The starting design was a 65-residue minibinder that laid two helices against a thioesterase from Mycobacteriales, mainly along the N-terminal stretch of the target sequence, which may represent a single domain. All structures and binding outcomes described here came from computation, and none was measured.

Target sequence: MTVVPVVRSAEPGRVVMSSPKWPGVHNHIGTFHAIAMCNIAEAAMGVLMEVTVQPSHQWIPKGMAVDYLAKAPSSLTATATIEPIDFGTISDGTDVVVTVSITDKNGNEVVNARITTWVRPKN

Starting binder: SDEDERMQRLNLRVAMTTLREVMPGMSLRERRAVYAFVRELYKGFDPEIARDFFDELARLVEADQ

Backbone model:
């Protein structure tokens, strides 16, 4: 069980979070549950959108698609990215997709998630 | 630095959000172990930045279920 994710880097368009194993309290042999993977992906997306979306705009999540690609060992890295976007071109609302890749300690992708958000001007 | 302070504040906010979600499902002993772990995890953080976080975490750890 992973208790606290750690933000390793956070800049517009890219966020890296790690999910270290909980030392000394639980010794889990096996894999993270599917729901935990979704929570990690959503957390990484949330931080990404917070640091990426300009103050003139707001966003809400709309949906998530998740591929479970391999067994998930105890330590993980989540990398959330977005394609470059000119918020000045968004005058109504548009879908913006965040990709979250979750990798194991060896860099093998264990989850790929695509989270659709809806971005629009605050006014 | 300003970047270090920004990262520390971001990490503390993310941690508090997660901890508020998971702490109600833990025994008192587990919550105290989490406190010690988090204290060690963020021991290098600026005490002025982290003070309110650890004060609130201590309250969350000792709260009645």
């Amino acid at each position: 069980m992973t208790v606290v994710p750690v933000v390793r880097s956070a800049e517009p368009g890219r966020v890296v979070m790690s999910s270290p194993k909980w030392p000394g309290v639980h010794n889990h042999i096996g894999t993270f549950h599917a729901i935990a993977m979704c929570n990690i992906a959503e957390a990484a997306m949330g931080v990404l959108m917070e640091v990426t979306v300009q103050p003139s705009h707001q966003w809400i999540p709309k949906g998530m698609a998740v591929d479970y690609l391999a067994k998930a060992p105890s330590s993980l890295t989540a990398t959330a990215t977005i394609e470059p976007i000119d918020f000045g071109t968004i005058s109504d609302g548009t879908d913006v997709v965040v990709t979250v890749s979750i990798t194991d300690k060896n860099g093998n992708e264990v989850v790929n998630a695509r989270i659709t958000t809806w971005v629009r001007p605050k006014n | 630095s300003d970047e270090d302070e920004r990262m520390q504040r971001l990490n503390l906010r993310v941690a508090m959000t997660t901890l508020r979600e998971v702490m109600p499902g833990m025994s008192l002993r587990e919550r105290r172990a989490v406190y010690a772990f988090v204290r060690e995890l963020y021991k290098g953080f600026d005490p002025e930045i982290a003070r309110d976080f650890f004060d609130e975490l201590a309250r969350l750890v000792e709260a009645d279920q």

On the binder's first helix, Arg6 and Asn11 formed hydrogen bonds to the backbone of target Ala10 and Val7, respectively, and Arg13 made a salt bridge with target Glu50. Binder Met7, Leu10 and Asn11 gathered around target Val7, while binder Thr18, Leu19 and the loop residue Met26 met target Pro5, Val4 and Val3, in that order. On the second helix, Val34 and Phe37 lay against target Trp22, and Leu41 against target Val6. Each mutant was made from, and compared with, the best design so far, termed the template. Mutations always refer to the binder.

## Mutant 1: positions 11 and 37

N11I + F37W ranked far worse than the starting design. The mutant could not be placed reliably on the target, so its contacts were unknown. Isoleucine lacks the amide with which binder Asn11 had bonded to the backbone of target Val7, and tryptophan needs more room than Phe37 had taken beside target Trp22 and Pro23. Either change could have been responsible.

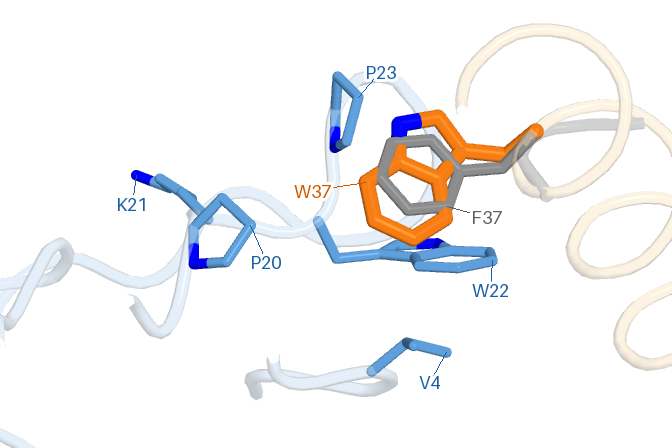
F37W laid onto the template's pose near target Pro20, Trp22 and Pro23, with the old side chain gray, the new one orange and target residues blue. Dashes in these pictures mark polar contacts in a single prediction; a bond that most other predictions lack is treated as absent in the text.

## Mutant 2: positions 15, 19, 33 and 41

With A15R + L19P + A33Q + L41F, predicted affinity fell steeply, and no dependable binding mode emerged. Binder Ala15 and Leu19 had lain by target Val4, and Leu41 against target Val6. Proline tends to break helices and arginine brought charge toward a nonpolar surface, making both plausible causes, although neither was tested alone.

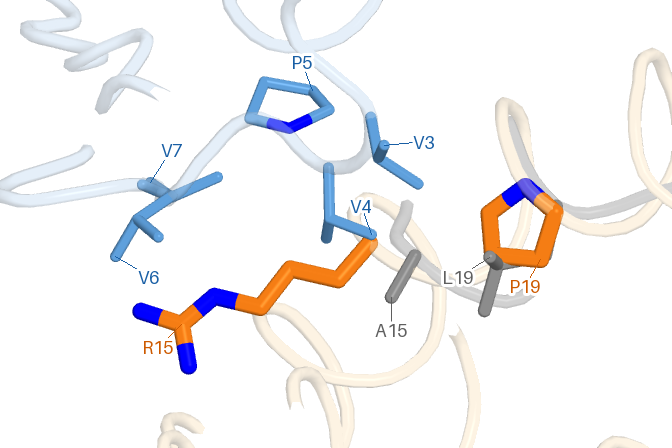
A15R and L19P superimposed on the template's pose beside target Val3 to Val7.

## Mutant 3: position 34

V34L was predicted to be helpful. Like the valine before it, Leu34 on the second helix rested against target Trp22, but its neighbours shifted. Binder Met26 reached Trp22 as well, Leu41 added target Val4, and Phe37 exchanged target Pro23 for Pro20. The longer side chain, which also suits a helix better, may have let this nonpolar cluster settle more closely. The mutant became the template.

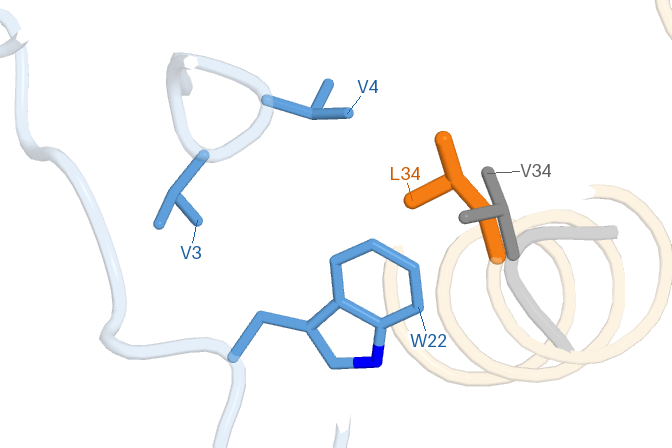
V34L with target Val3, Val4 and Trp22.

## Mutant 4: positions 11, 33, 34 and 37

N11Y + A33L + L34Y + F37W was predicted to be very harmful, and its position on the target was uncertain. It removed the binder amide that bonded to target Val7 and enlarged three binder side chains around target Trp22. Crowding and the loss of that hydrogen bond were both reasonable explanations.

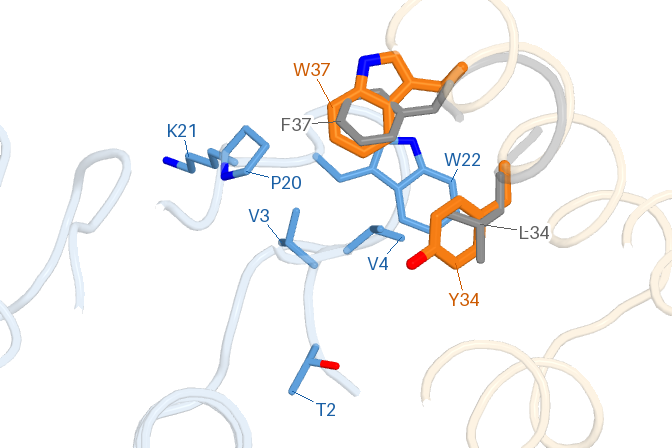
F37W and L34Y laid onto the template's pose near target Val4, Pro20 and Trp22.

## Mutant 5: positions 15 and 41

Predicted affinity fell with A15V + L41Q. Binder Val15 gained a contact with target Pro5, but whereas Leu41 had sat against target Val4 and Val6, Gln41 only grazed Val6 and Pro20. A polar amide is a poor partner for these hydrocarbon side chains, which may have outweighed the gain on the first helix.

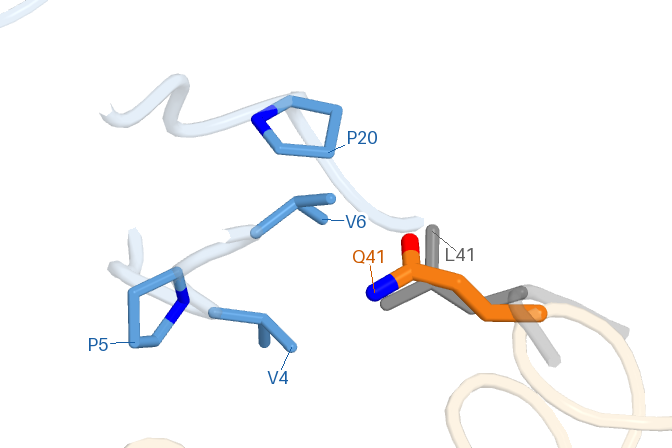
L41Q among target Val4, Pro5, Val6 and Pro20.

## Mutant 6: position 14

V14I ranked worse than the template. Binder Val14 had lightly brushed target Pro5, Val7, Met17 and Val47, whereas Ile14 pressed more firmly on Val47. The contacts did not explain the decline, though the extra carbon may have fitted awkwardly in a space already suited to valine.

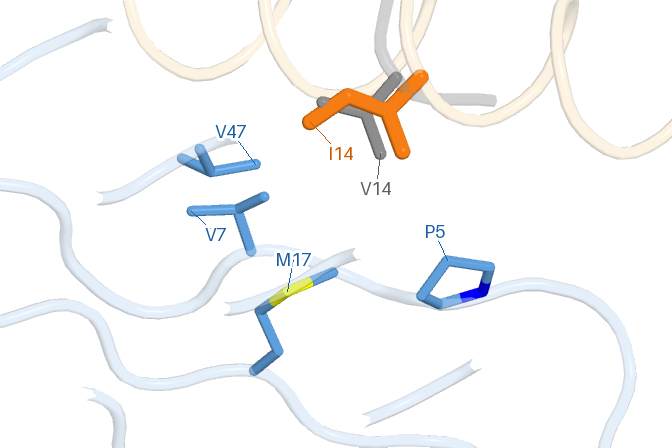
V14I surrounded by target Pro5, Val7, Met17 and Val47.

## Mutant 7: position 7

M7Q alone caused a large fall in predicted affinity and left the binder without a credible placement. Binder Met7 had lain across Val7 and Ser9 of the target strand. Because glutamine is similar in length and flexibility but polar, the result suggested that the nonpolar character of methionine mattered here.

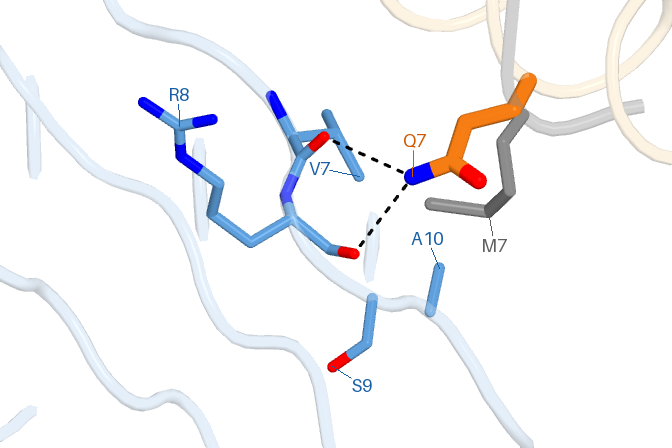
M7Q beside target Val7, Arg8, Ser9 and Ala10.

## Mutant 8: positions 6, 7 and 26

R6F + M7V + M26L ranked far worse, with no trustworthy model of the complex. Phenylalanine could not reproduce the hydrogen bond from binder Arg6 to the backbone of target Ala10, and leucine altered the loop residue that touched target Trp22. Valine kept binder position 7 nonpolar but shortened it, so reach may also have mattered there, although the mutations could not be separated.

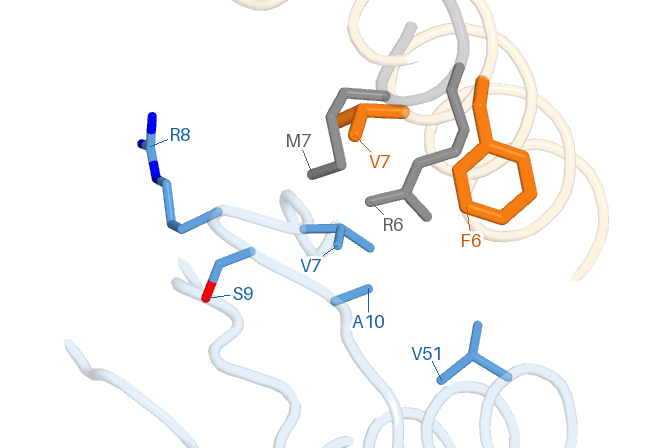
M7V and R6F near target Val7, Ser9, Ala10 and Val51.

## Mutant 9: positions 6, 38 and 41

R6Y + V38Y + L41W was predicted to be harmful. Binder Tyr6 gave up the hydrogen bond to target Ala10 and merely skimmed target Val51. Tyr38 made firmer contact with target Val4 than valine had, while Trp41 kept target Val6 and traded Val4 for Pro20. Meanwhile, binder Met26 lost target Trp22 and Phe37 lost Pro20, suggesting that the large rings had displaced existing contacts.

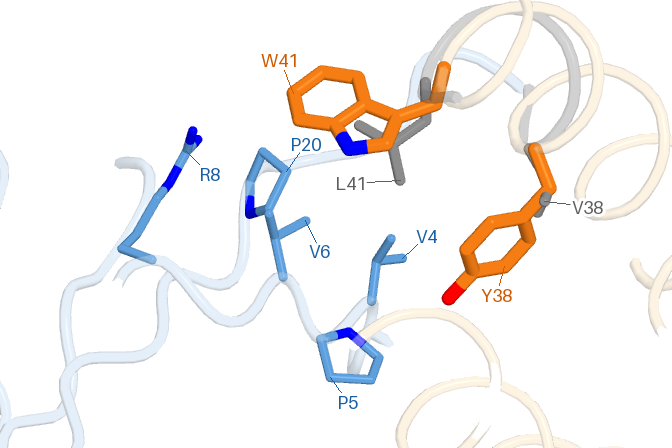
L41W and V38Y with target Val4, Val6 and Pro20.

## Mutant 10: positions 19 and 22

L19R + V22I lowered predicted affinity. Binder Leu19 had made slight contact with target Val4, and Arg19 found no lasting partner. At the end of the same helix, Ile22 touched target Thr2 where valine had touched Met1, and binder Phe37 additionally reached Val4. These small shifts gave no clear explanation, although arginine was a poor chemical match for the nearby valine.

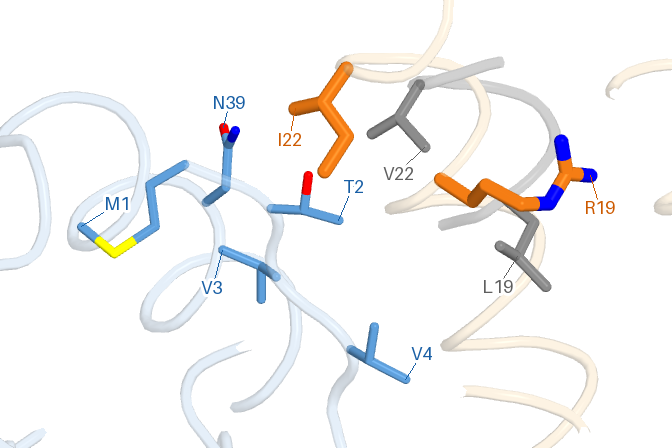
V22I and L19R near target Met1, Thr2, Val3 and Val4.

## Mutant 11: positions 4, 17, 22 and 33

Predicted affinity rose with D4E + T17R + V22A + A33S. Binder positions 4 and 17 stayed out of regular contact, and Ala22 relinquished target Met1. Where Ala33 had only grazed target Trp22, Ser33 lay against it and formed a hydrogen bond, as a small hydroxyl can at the edge of a nonpolar patch. Binder Met7, Met26 and Phe37 also gained target Ala10, Thr2 and Val4, respectively. The serine offered the most visible explanation but was not isolated, and all four mutations passed into the template.

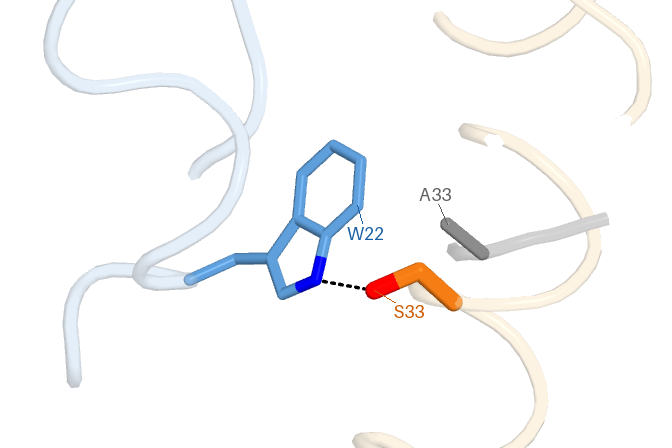
A33S next to target Trp22.

## Mutant 12: positions 11, 18, 22 and 33

N11L + T18I + A22L + S33I ranked much worse and could not be positioned with any certainty. The mutations removed the hydrogen bonds from binder Asn11 to target Val7 and from Ser33 to target Trp22, while adding bulk over target Pro5 at binder position 18. Greater hydrophobicity apparently did not compensate for these changes.

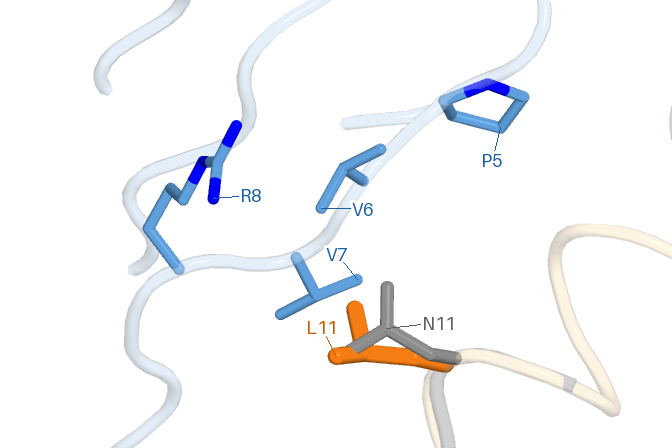
N11L superimposed on the template's pose beside target Pro5, Val6, Val7 and Arg8.

## Mutant 13: positions 11, 14 and 38

For N11Y + V14Y + V38M, predicted affinity dropped sharply and the binding mode was unresolved. Binder Val14 had fitted between target Pro5 and Val47, where a tyrosine would probably be cramped, and Val38 had rested on target Val4. The Asn11 hydrogen bond to target Val7 was also removed. Every replacement of this asparagine had fared very poorly, though always alongside other mutations.

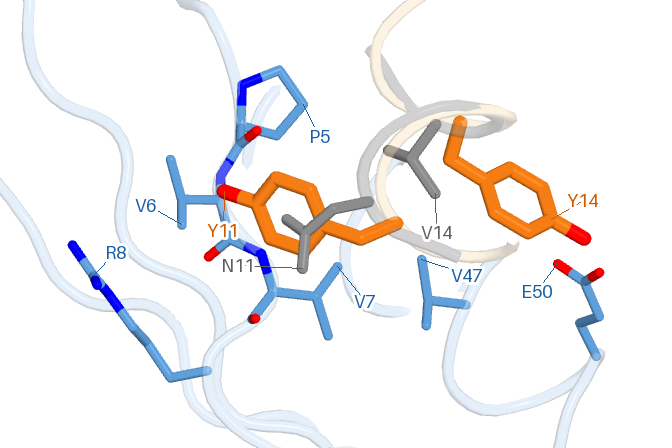
N11Y and V14Y laid onto the template's pose near target Pro5, Val7, Val47 and Glu50.

## Mutant 14: position 34

The reversion L34V was predicted to be harmless, ranking about level with the template. Binder Val34 still touched target Trp22, but Met26 lost its contact with that ring and Ser33 its hydrogen bond. Binder Met7 also lost target Ala10, while Leu19 gained target Val4. The earlier advantage of leucine therefore seemed to depend on the surrounding sequence. The template kept Leu34.

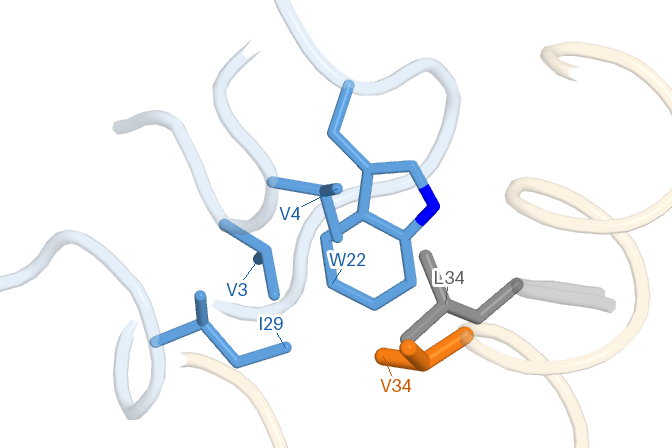
L34V with target Val3, Val4, Trp22 and Ile29.

## Mutant 15: positions 18 and 41

T18A + L41I ranked better. Binder Ala18 preserved the contact that threonine had made with target Pro5. Ile41 retained only Val4 of the target residues Val4, Val6 and Pro20 that leucine had touched, and binder Met7 lost target Ala10. The contacts thus did not account for the gain, although alanine favors a helix and avoids burying a hydroxyl against proline. Both mutations were carried forward.

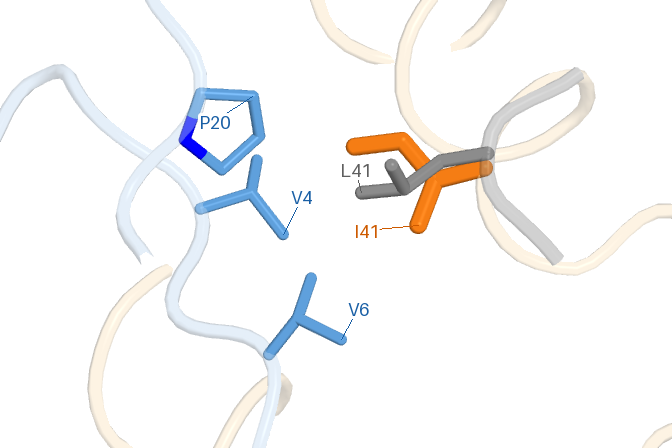
L41I beside target Val4, Val6 and Pro20.

## Mutant 16: positions 3, 42 and 64

E3A + Y42F + D64P raised predicted affinity. Binder positions 3 and 64 had no persistent target contact before or after. Phe42 lacked the hydroxyl with which Tyr42 had bonded to the backbone of target Pro5, and it only brushed Pro5 and Val6, while binder Leu34 gained target Thr2. That hydrogen bond appeared dispensable, but the source of the improvement was unclear. All three mutations were kept.

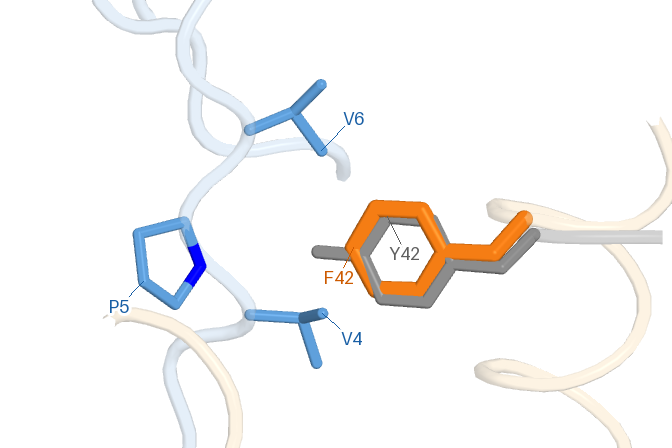
Y42F near target Val4, Pro5 and Val6.

## The resulting design

Mutant 16 was the best design overall. It ranked far better than the starting design, and its interface was predicted with confidence.

Final binder: SDAEERMQRLNLRVAMRALREAMPGMSLRERRSLYAFVREIFKGFDPEIARDFFDELARLVEAPQ

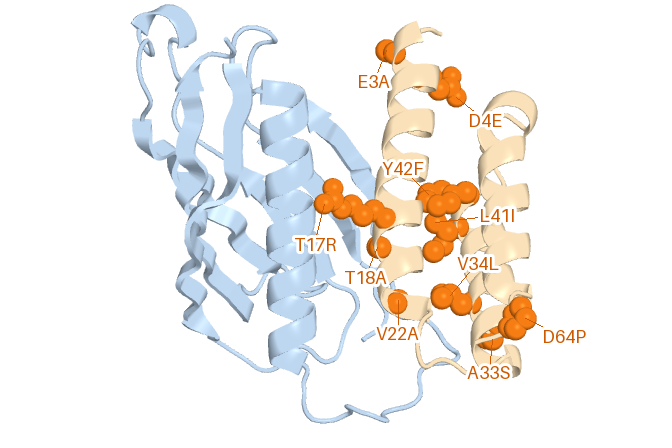
The final complex, with the target pale blue, the binder pale orange and side chains that differ from the start as orange spheres.

The predictions favored a binder that covered the target's valines, prolines and Trp22 with closely fitting nonpolar side chains, supported by a few polar contacts. On the binder's first helix, this meant a long nonpolar Met7 over target Val7 and Ser9, an Asn11 amide bonded to the Val7 backbone, and a compact Val14 between target Pro5 and Val47. A small Ala18 sufficed over Pro5, and Arg13, which was never varied, kept its salt bridge to target Glu50.

Around target Trp22, the favored binder residues were Met26, a hydrogen-bonding Ser33, leucine or valine at position 34, and Phe37, which spanned target Pro20 to Pro23. Medium-sized aliphatic residues, Val38 and Ile41, covered target Val4.

The clearest changes to avoid, each tested alone, were glutamine at binder position 7 and, less severely, isoleucine at position 14. With less certainty, because the mutations came in groups, the predictions also disfavored replacing Asn11, adding bulk around target Trp22, putting a polar or aromatic residue at position 41, and placing proline or arginine at position 19.